# Side-chain replacements in a minibinder for a HEPN domain-containing protein

The target is a HEPN domain-containing protein from Methanobacteriaceae.

Target sequence: MDEVTALFNKAKNKLKNSKVLYEHGGYGDSVTLSYYAMFLSAKTLLIKRKCKFGKTHQNLIKEFSRVYVHEDTFDYNIYKYLASTQYLREEVDYNPIDRIDERIAKQKINQAEKFIKESEKFI

Starting binder sequence: NLTVDDAFNLHHRIGQMELEDLEAGFSRLERMLDELDERGVPSEEQIDIAFLRHEIRKGRRELAEAQQ

Folding the sequences together gives this model.
């Protein structure tokens, strides 16, 4: 199994585990795993095109936007889910008493599903 | 009727604007976000508005640095 396939399978597994946590009331952790599903999908697409990217999440997402979104290849309306969810994740890390509820967790699962589906067009 | 998706679409177009048009774009987006806040939006959309306001601040900082 090559690196692209292995990493994309890892992204799908994060989404699967996000749903499990959601079903058990772990809404904050569910959002975190939904984020990683989208982030690893974006990373997979960059690796597939042999793109170089910085080590931080922010630099990777910036390069993904430059390579896939600004050239109108990847749907911006799907890309925005990764960007806004990274922002949400940083808010939770900075303020650990943050209020992630069921509605937000469900929304992020749906967004991660759409992100993975859009990513499949490029695998 | 103005939606959070409309604000995201403007944010995307701002990323494609020429340097001289960026501040007008940021101001227009900011007015959209103000209108959405005045109307009141669900908590999940409040997070998206906060994200977009953060992006405006970042974009304005980058614009100021580019003009030095």
């Amino acid at each position: 199994m090559d690196e692209v396939t292995a990493l994309f399978n890892k992204a799908k597994n994060k989404l699967k585990n996000s749903k499990v946590l959601y079903e058990h009331g772990g809404y904050g952790d569910s959002v975190t795993l939904s984020y990683y599903a989208m982030f690893l999908s974006a990373k997979t697409l960059l690796i597939k095109r042999k793109c170089k990217f910085g080590k931080t999440h922010q630099n990777l997402i910036k390069e993904f936007s430059r390579v896939y979104v600004h050239e109108d290849t990847f749907d911006y309306n799907i890309y925005k889910y990764l960007a806004s969810t990274q922002y949400l994740r940083e808010e939770v890390d900075y303020n650990p008493i943050d209020r992630i509820d069921e509605r937000i967790a469900k929304q992020k699962i749906n967004q991660a599903e759409k992100f993975i589906k859009e990513s499949e067009k490029f695998i | 009727n103005l939606t959070v998706d409309d604000a995201f679409n403007l944010h995307h177009r701002i990323g494609q604007m020429e340097l001289e048009d960026l501040e007008a774009g940021f101001s227009r987006l900011e007015r959209m976000l103000d209108e959405l806040d005045e109307r009141g939006v669900p908590s999940e959309e409040q997070i998206d508005i906060a994200f977009l306001r953060h992006e405006i601040r970042k974009g304005r900082r980058e614009l100021a640095e580019a003009q030095q």

All structures here are predicted, and every verdict on binding is computed from their interfaces rather than measured.

## 1. P42R

Problem: Binder P42 lies in a loop, with no lasting hold on the target. What does P42R do?

Solution: The mutant scores level with the starting design, which remains the running best. R42 ends up near target R103, a like charge that offers it no attraction.

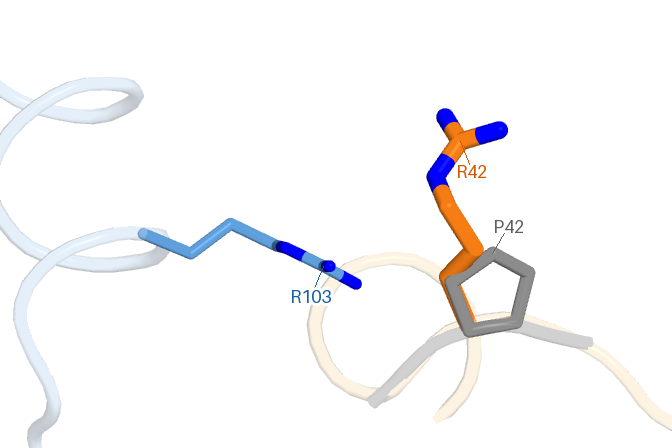
P42R beside target R103, with the old side chain gray, the new one orange and target residues blue. Throughout, dashed lines are the polar contacts of just the one model drawn; only those that persist from model to model count as bonds in the text.

## 2. F8W and N9I

Problem: In the binder's first helix, F8 rests against target K80 and has a backbone hydrogen bond with target Y76, while N9 grazes target N77. How do F8W and N9I fare together?

Solution: They are predicted to diminish binding sharply, and no reliable placement is found. Tryptophan may be too bulky, or isoleucine may suit the polar N77 poorly; the pair cannot be separated.

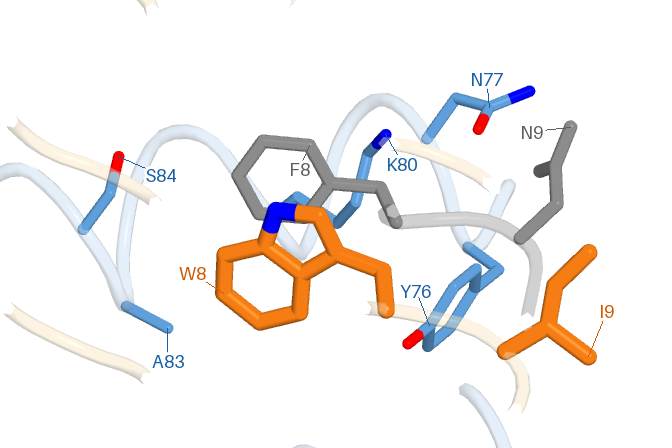
F8W and N9I with target Y76, N77, K80, A83 and S84.

## 3. F8Y

Problem: F8Y adds a hydroxyl to the binder ring that lies by target Y76 and K80. What follows?

Solution: The modelled interface improves, and this mutant becomes the running best. Y8 keeps the backbone hydrogen bond and now leans on Y76 as well as K80. A slightly longer ring with a polar tip probably suits this partly polar surface.

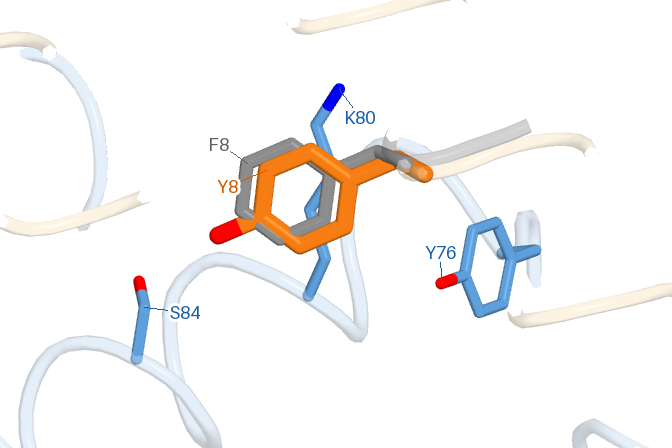
F8Y with target Y76, K80 and S84.

## 4. Y8F, R31E and S43P

Problem: Binder Y8 lies against target Y76 and K80, R31 in the second helix has no regular partner, and S43 in the third brushes target R103. What comes of Y8F, R31E and S43P?

Solution: The mutant scores below the running best. Contacts at all three positions are essentially unchanged and do not explain the drop. Undoing the favorable tyrosine is a plausible cause, though the other replacements may contribute.

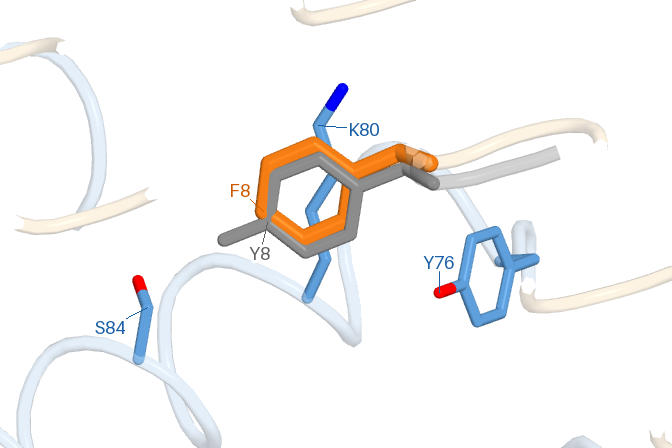
Y8F with target Y76, K80 and S84.

## 5. H54R

Problem: H54, in the binder's third helix, sits against target Y87. How does the longer, positively charged side chain of H54R fare?

Solution: It is strongly disfavored by the calculation, which cannot place the binder with confidence. Arginine may be hard to accommodate among these particular neighbors, but no dependable structure shows why.

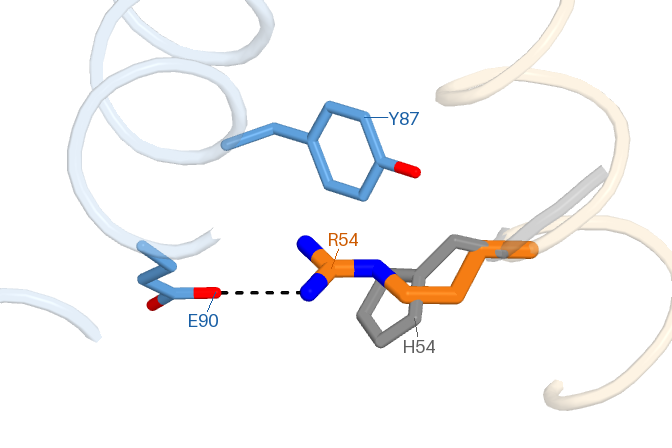
H54R with target Y87 and E90.

## 6. A50G

Problem: Binder A50 also touches target Y87. What happens when A50G removes its methyl group?

Solution: Predicted binding holds steady, and the running best stays. G50 makes a backbone hydrogen bond with Y87, which may offset the lost nonpolar contact.

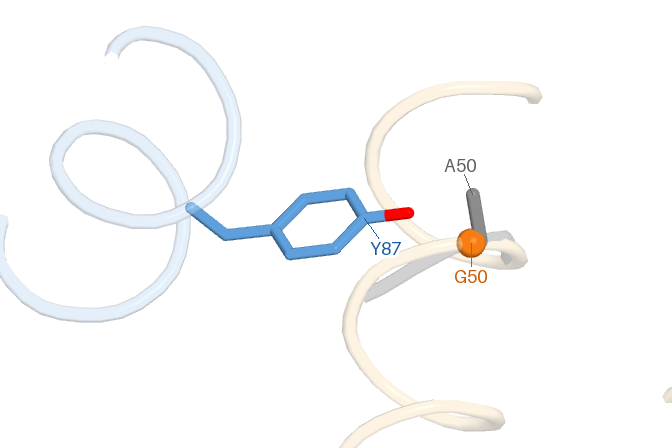
A50G with target Y87.

## 7. H12Q, F51Q and H54L

Problem: Binder H12 hydrogen-bonds to target D72 and lies against Y76. Binder F51 covers target A83, S84 and Y87, and H54 meets Y87 too. What do H12Q, F51Q and H54L do?

Solution: The modelled interface deteriorates badly, leaving no trustworthy arrangement. Rings disappear from both contacting helices at once. Polar glutamine seems a poor substitute for F51 on its largely nonpolar patch, but no replacement is isolated.

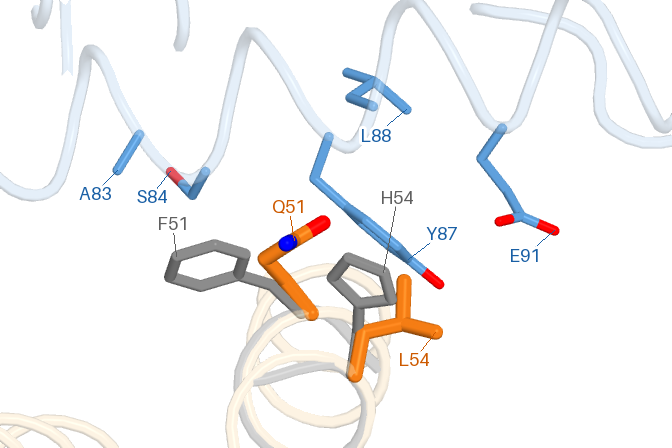
F51Q and H54L, laid onto the earlier design's pose, with target A83, S84, Y87, L88 and E91.

## 8. N9Q and Q16K

Problem: Binder N9 only skims target N77, and Q16 only skims target H70 and D72. What is the effect of N9Q with Q16K?

Solution: The pair is predicted to boost binding and joins the running best. Q9 hydrogen-bonds to N77, while K16 lies against H70 and forms a salt bridge with D72, although binder E44 loses contact with target Q107. Extra reach at 9 and a complementary charge at 16 could both help.

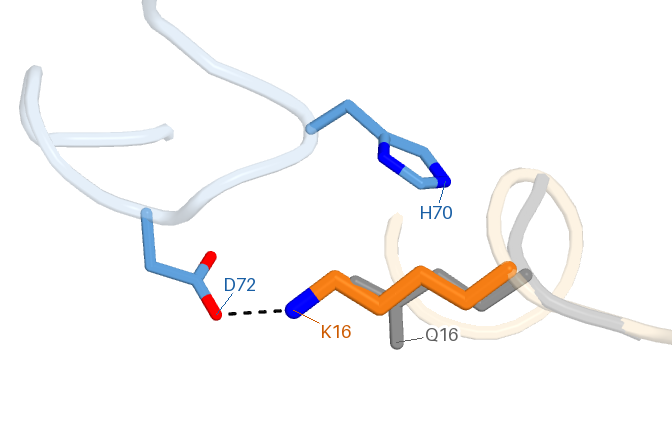
Q16K with target H70 and D72.

## 9. H54R

Problem: With Q9 and K16 in place, binder H54 still rests on target Y87. How does H54R fare in this setting?

Solution: It scores far below the running best, again without a credible placement. The changes on the first helix apparently do nothing to accommodate arginine on the third.

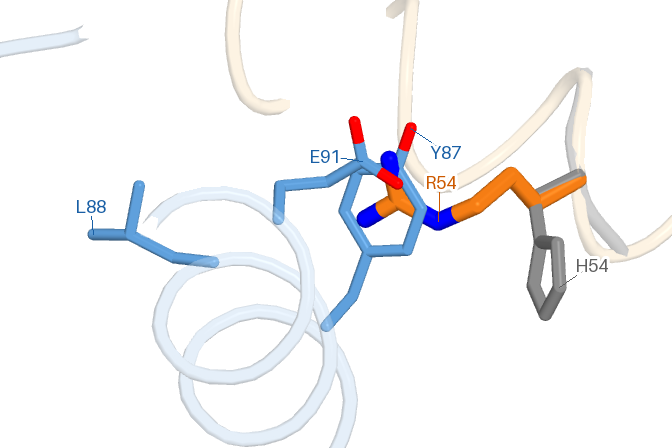
H54R, laid onto the earlier design's pose, with target Y87, L88 and E91.

## 10. Q9S and F51Q

Problem: Binder Q9 hydrogen-bonds to target N77, and F51 spans target A83, S84 and Y87. What results from Q9S and F51Q?

Solution: A steep loss of binding is predicted, and the binder's position becomes uncertain. Serine is probably too short to reach N77, and glutamine lacks a broad nonpolar face. Both mutants containing F51Q fare very poorly, which suggests the ring matters without proving it.

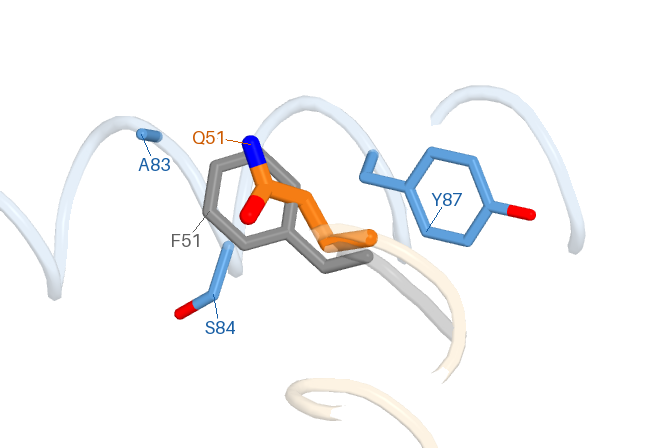
F51Q with target A83, S84 and Y87.

## 11. Q9N, H12Y and R39Q

Problem: Binder Q9 bonds to target N77, H12 engages target D72 and Y76, and R39 makes no persistent contact. How do Q9N, H12Y and R39Q compare with the running best?

Solution: The calculation disfavors them. Y12 preserves the histidine's contacts, Q39 stays uninvolved, and binder K16 gains a hydrogen bond to the backbone of target H70. N9, however, hardly reaches N77, so the shorter amide is the likeliest cause.

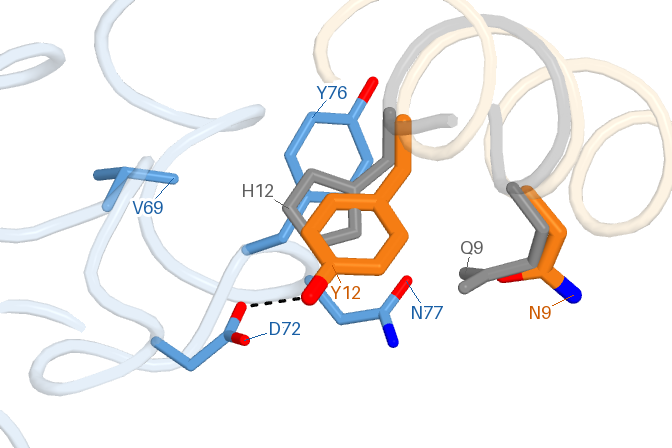
H12Y and Q9N with target V69, D72, Y76 and N77.

## 12. Y8G and I47D

Problem: Binder Y8 lies against target Y76 and K80, and I47 against target L88 and I104. What do Y8G and I47D bring?

Solution: The mutant scores far lower, with no convincing model of the complex. Glycine removes the ring and can loosen a helix, while aspartate brings charge to a hydrophobic patch. Either could be enough.

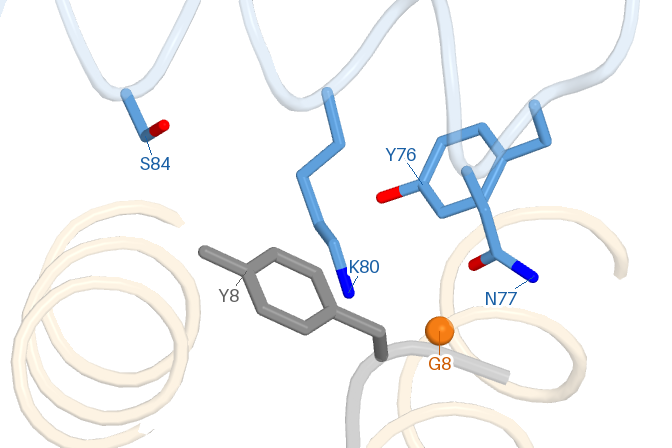
Y8G with target Y76, N77, K80 and S84.

## 13. Q9Y, K16Y and E44Y

Problem: Binder Q9 hydrogen-bonds to target N77, K16 meets target H70 and pairs with D72, and E44 pairs with target R103. What if Q9Y, K16Y and E44Y put tyrosine at each?

Solution: The modelled interface deteriorates severely, and the binder cannot be placed reliably. Tyrosine is bulky and uncharged, so crowding and the loss of salt bridges are plausible reasons.

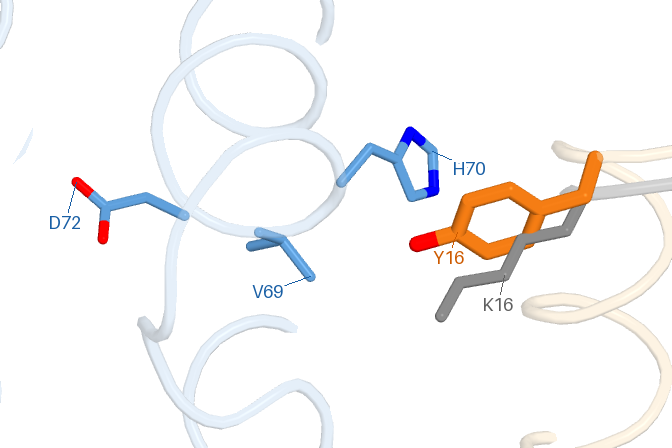
K16Y with target V69, H70 and D72.

## 14. N1M

Problem: N1, at the binder's amino terminus, has no consistent target partner. Does N1M matter?

Solution: The calculation is indifferent, and the running best is retained. M1 likewise stays clear of the target, which probably explains the tie.

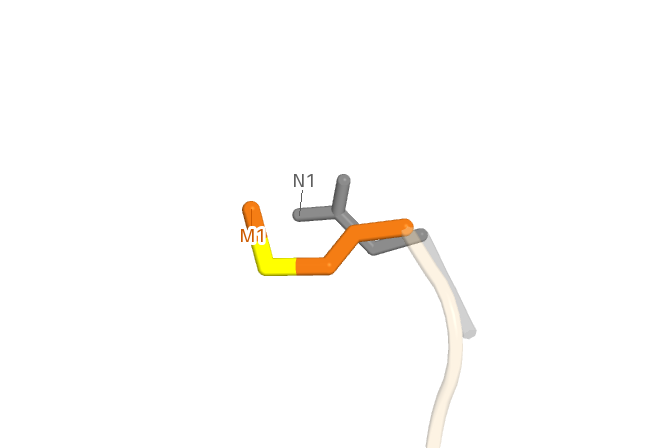
N1M, with no target residue near enough to draw.

## 15. A50G, H54R and K58Q

Problem: Binder A50 and H54 both touch target Y87, while K58, farther along the helix, has no settled contact. What do A50G, H54R and K58Q do together?

Solution: The calculation favors the combination, which becomes the running best. R54 lies against Y87, hydrogen-bonds to target Q86 and forms a salt bridge with target E90. G50 only brushes Y87, binder Q58 grazes the target's own Q58, and binder E62 gains a salt bridge with target K62.

Since H54R alone is strongly disfavored, its companions appear to make the difference. Glycine may give the helix room to settle, or removing K58 may relieve repulsion from R54 or target K62. These mutants do not distinguish the explanations.

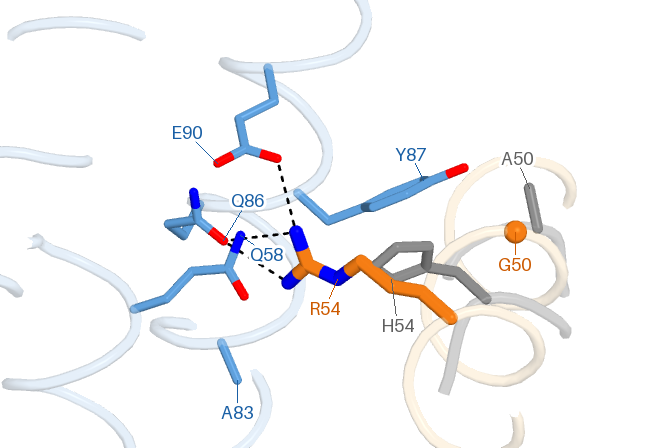
H54R and A50G with target Q58, A83, Q86, Y87 and E90.

## 16. H12Y and I56V

Problem: Binder H12 now rests on target Y76, and I56 has no stable contact with the target. What is the result of H12Y and I56V?

Solution: Predicted binding is about the same, so neither replacement is kept. Y12 stays against Y76 and hydrogen-bonds to target D72, while V56 remains uninvolved. Binder H11 gains contact with Y76, and K16 bonds to the backbone of target H70, yet these additions bring no clear benefit. The tie supports the idea that H12Y is not what hurts mutant 11.

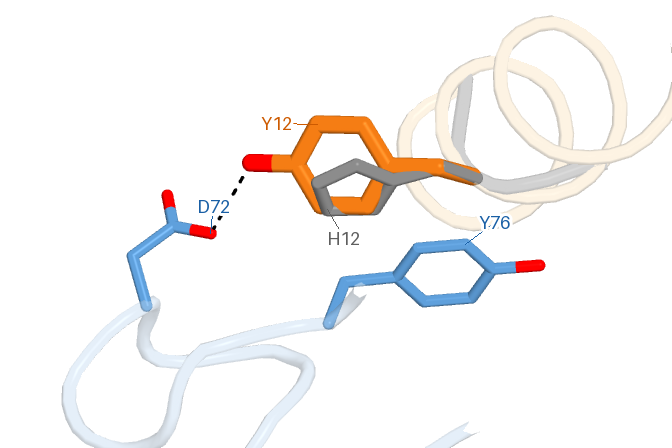
H12Y with target D72 and Y76.

## The overall best

Mutant 15 is the overall best, carrying F8Y, N9Q, Q16K, A50G, H54R and K58Q. It scores far above the starting design, and its interface is predicted with confidence.

Final binder sequence: NLTVDDAYQLHHRIGKMELEDLEAGFSRLERMLDELDERGVPSEEQIDIGFLRREIRQGRRELAEAQQ

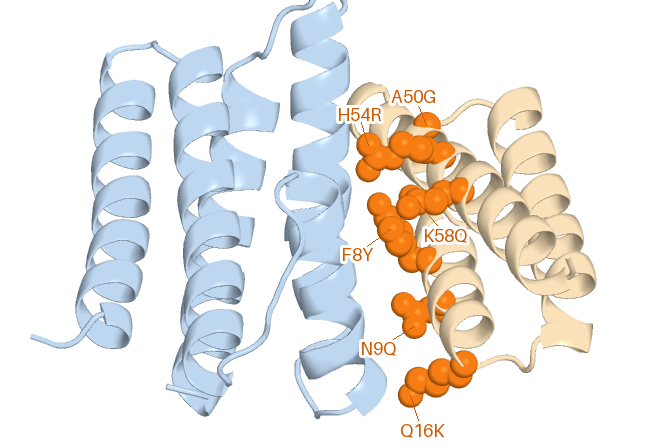
The whole final complex, with the target pale blue, the binder pale orange and side chains that differ from the start as orange spheres.

## What this target wants from a binder

On the binder's first helix, the predictions favor an aromatic ring at 8 against target Y76 and K80, with tyrosine preferred to phenylalanine. Glutamine at 9 appears to have the length to bond with target N77. Binder D5 pairs with target K80, H11 bonds to Y76, and either histidine or tyrosine at 12 can rest on Y76. K16 arrives in a favored pair, but its salt bridge to target D72 is not a firm feature of the final model.

On the third helix, they favor keeping hydrophobic I47 and F51 over the patch around target A83, S84, Y87 and L88. Polar partners flank it: binder S43 and E44 meet target R103, and binder E62 meets target K62. Arginine at 54 reaches target Q86 and E90, but is favored only in the company of G50 and Q58.

The predictions argue against introducing R54 alone. On the weaker evidence of combined replacements, they also argue against glycine or tryptophan at 8, short or bulky side chains at 9, polar ones at 47 and 51, and trading the charges at 16 and 44 for tyrosine.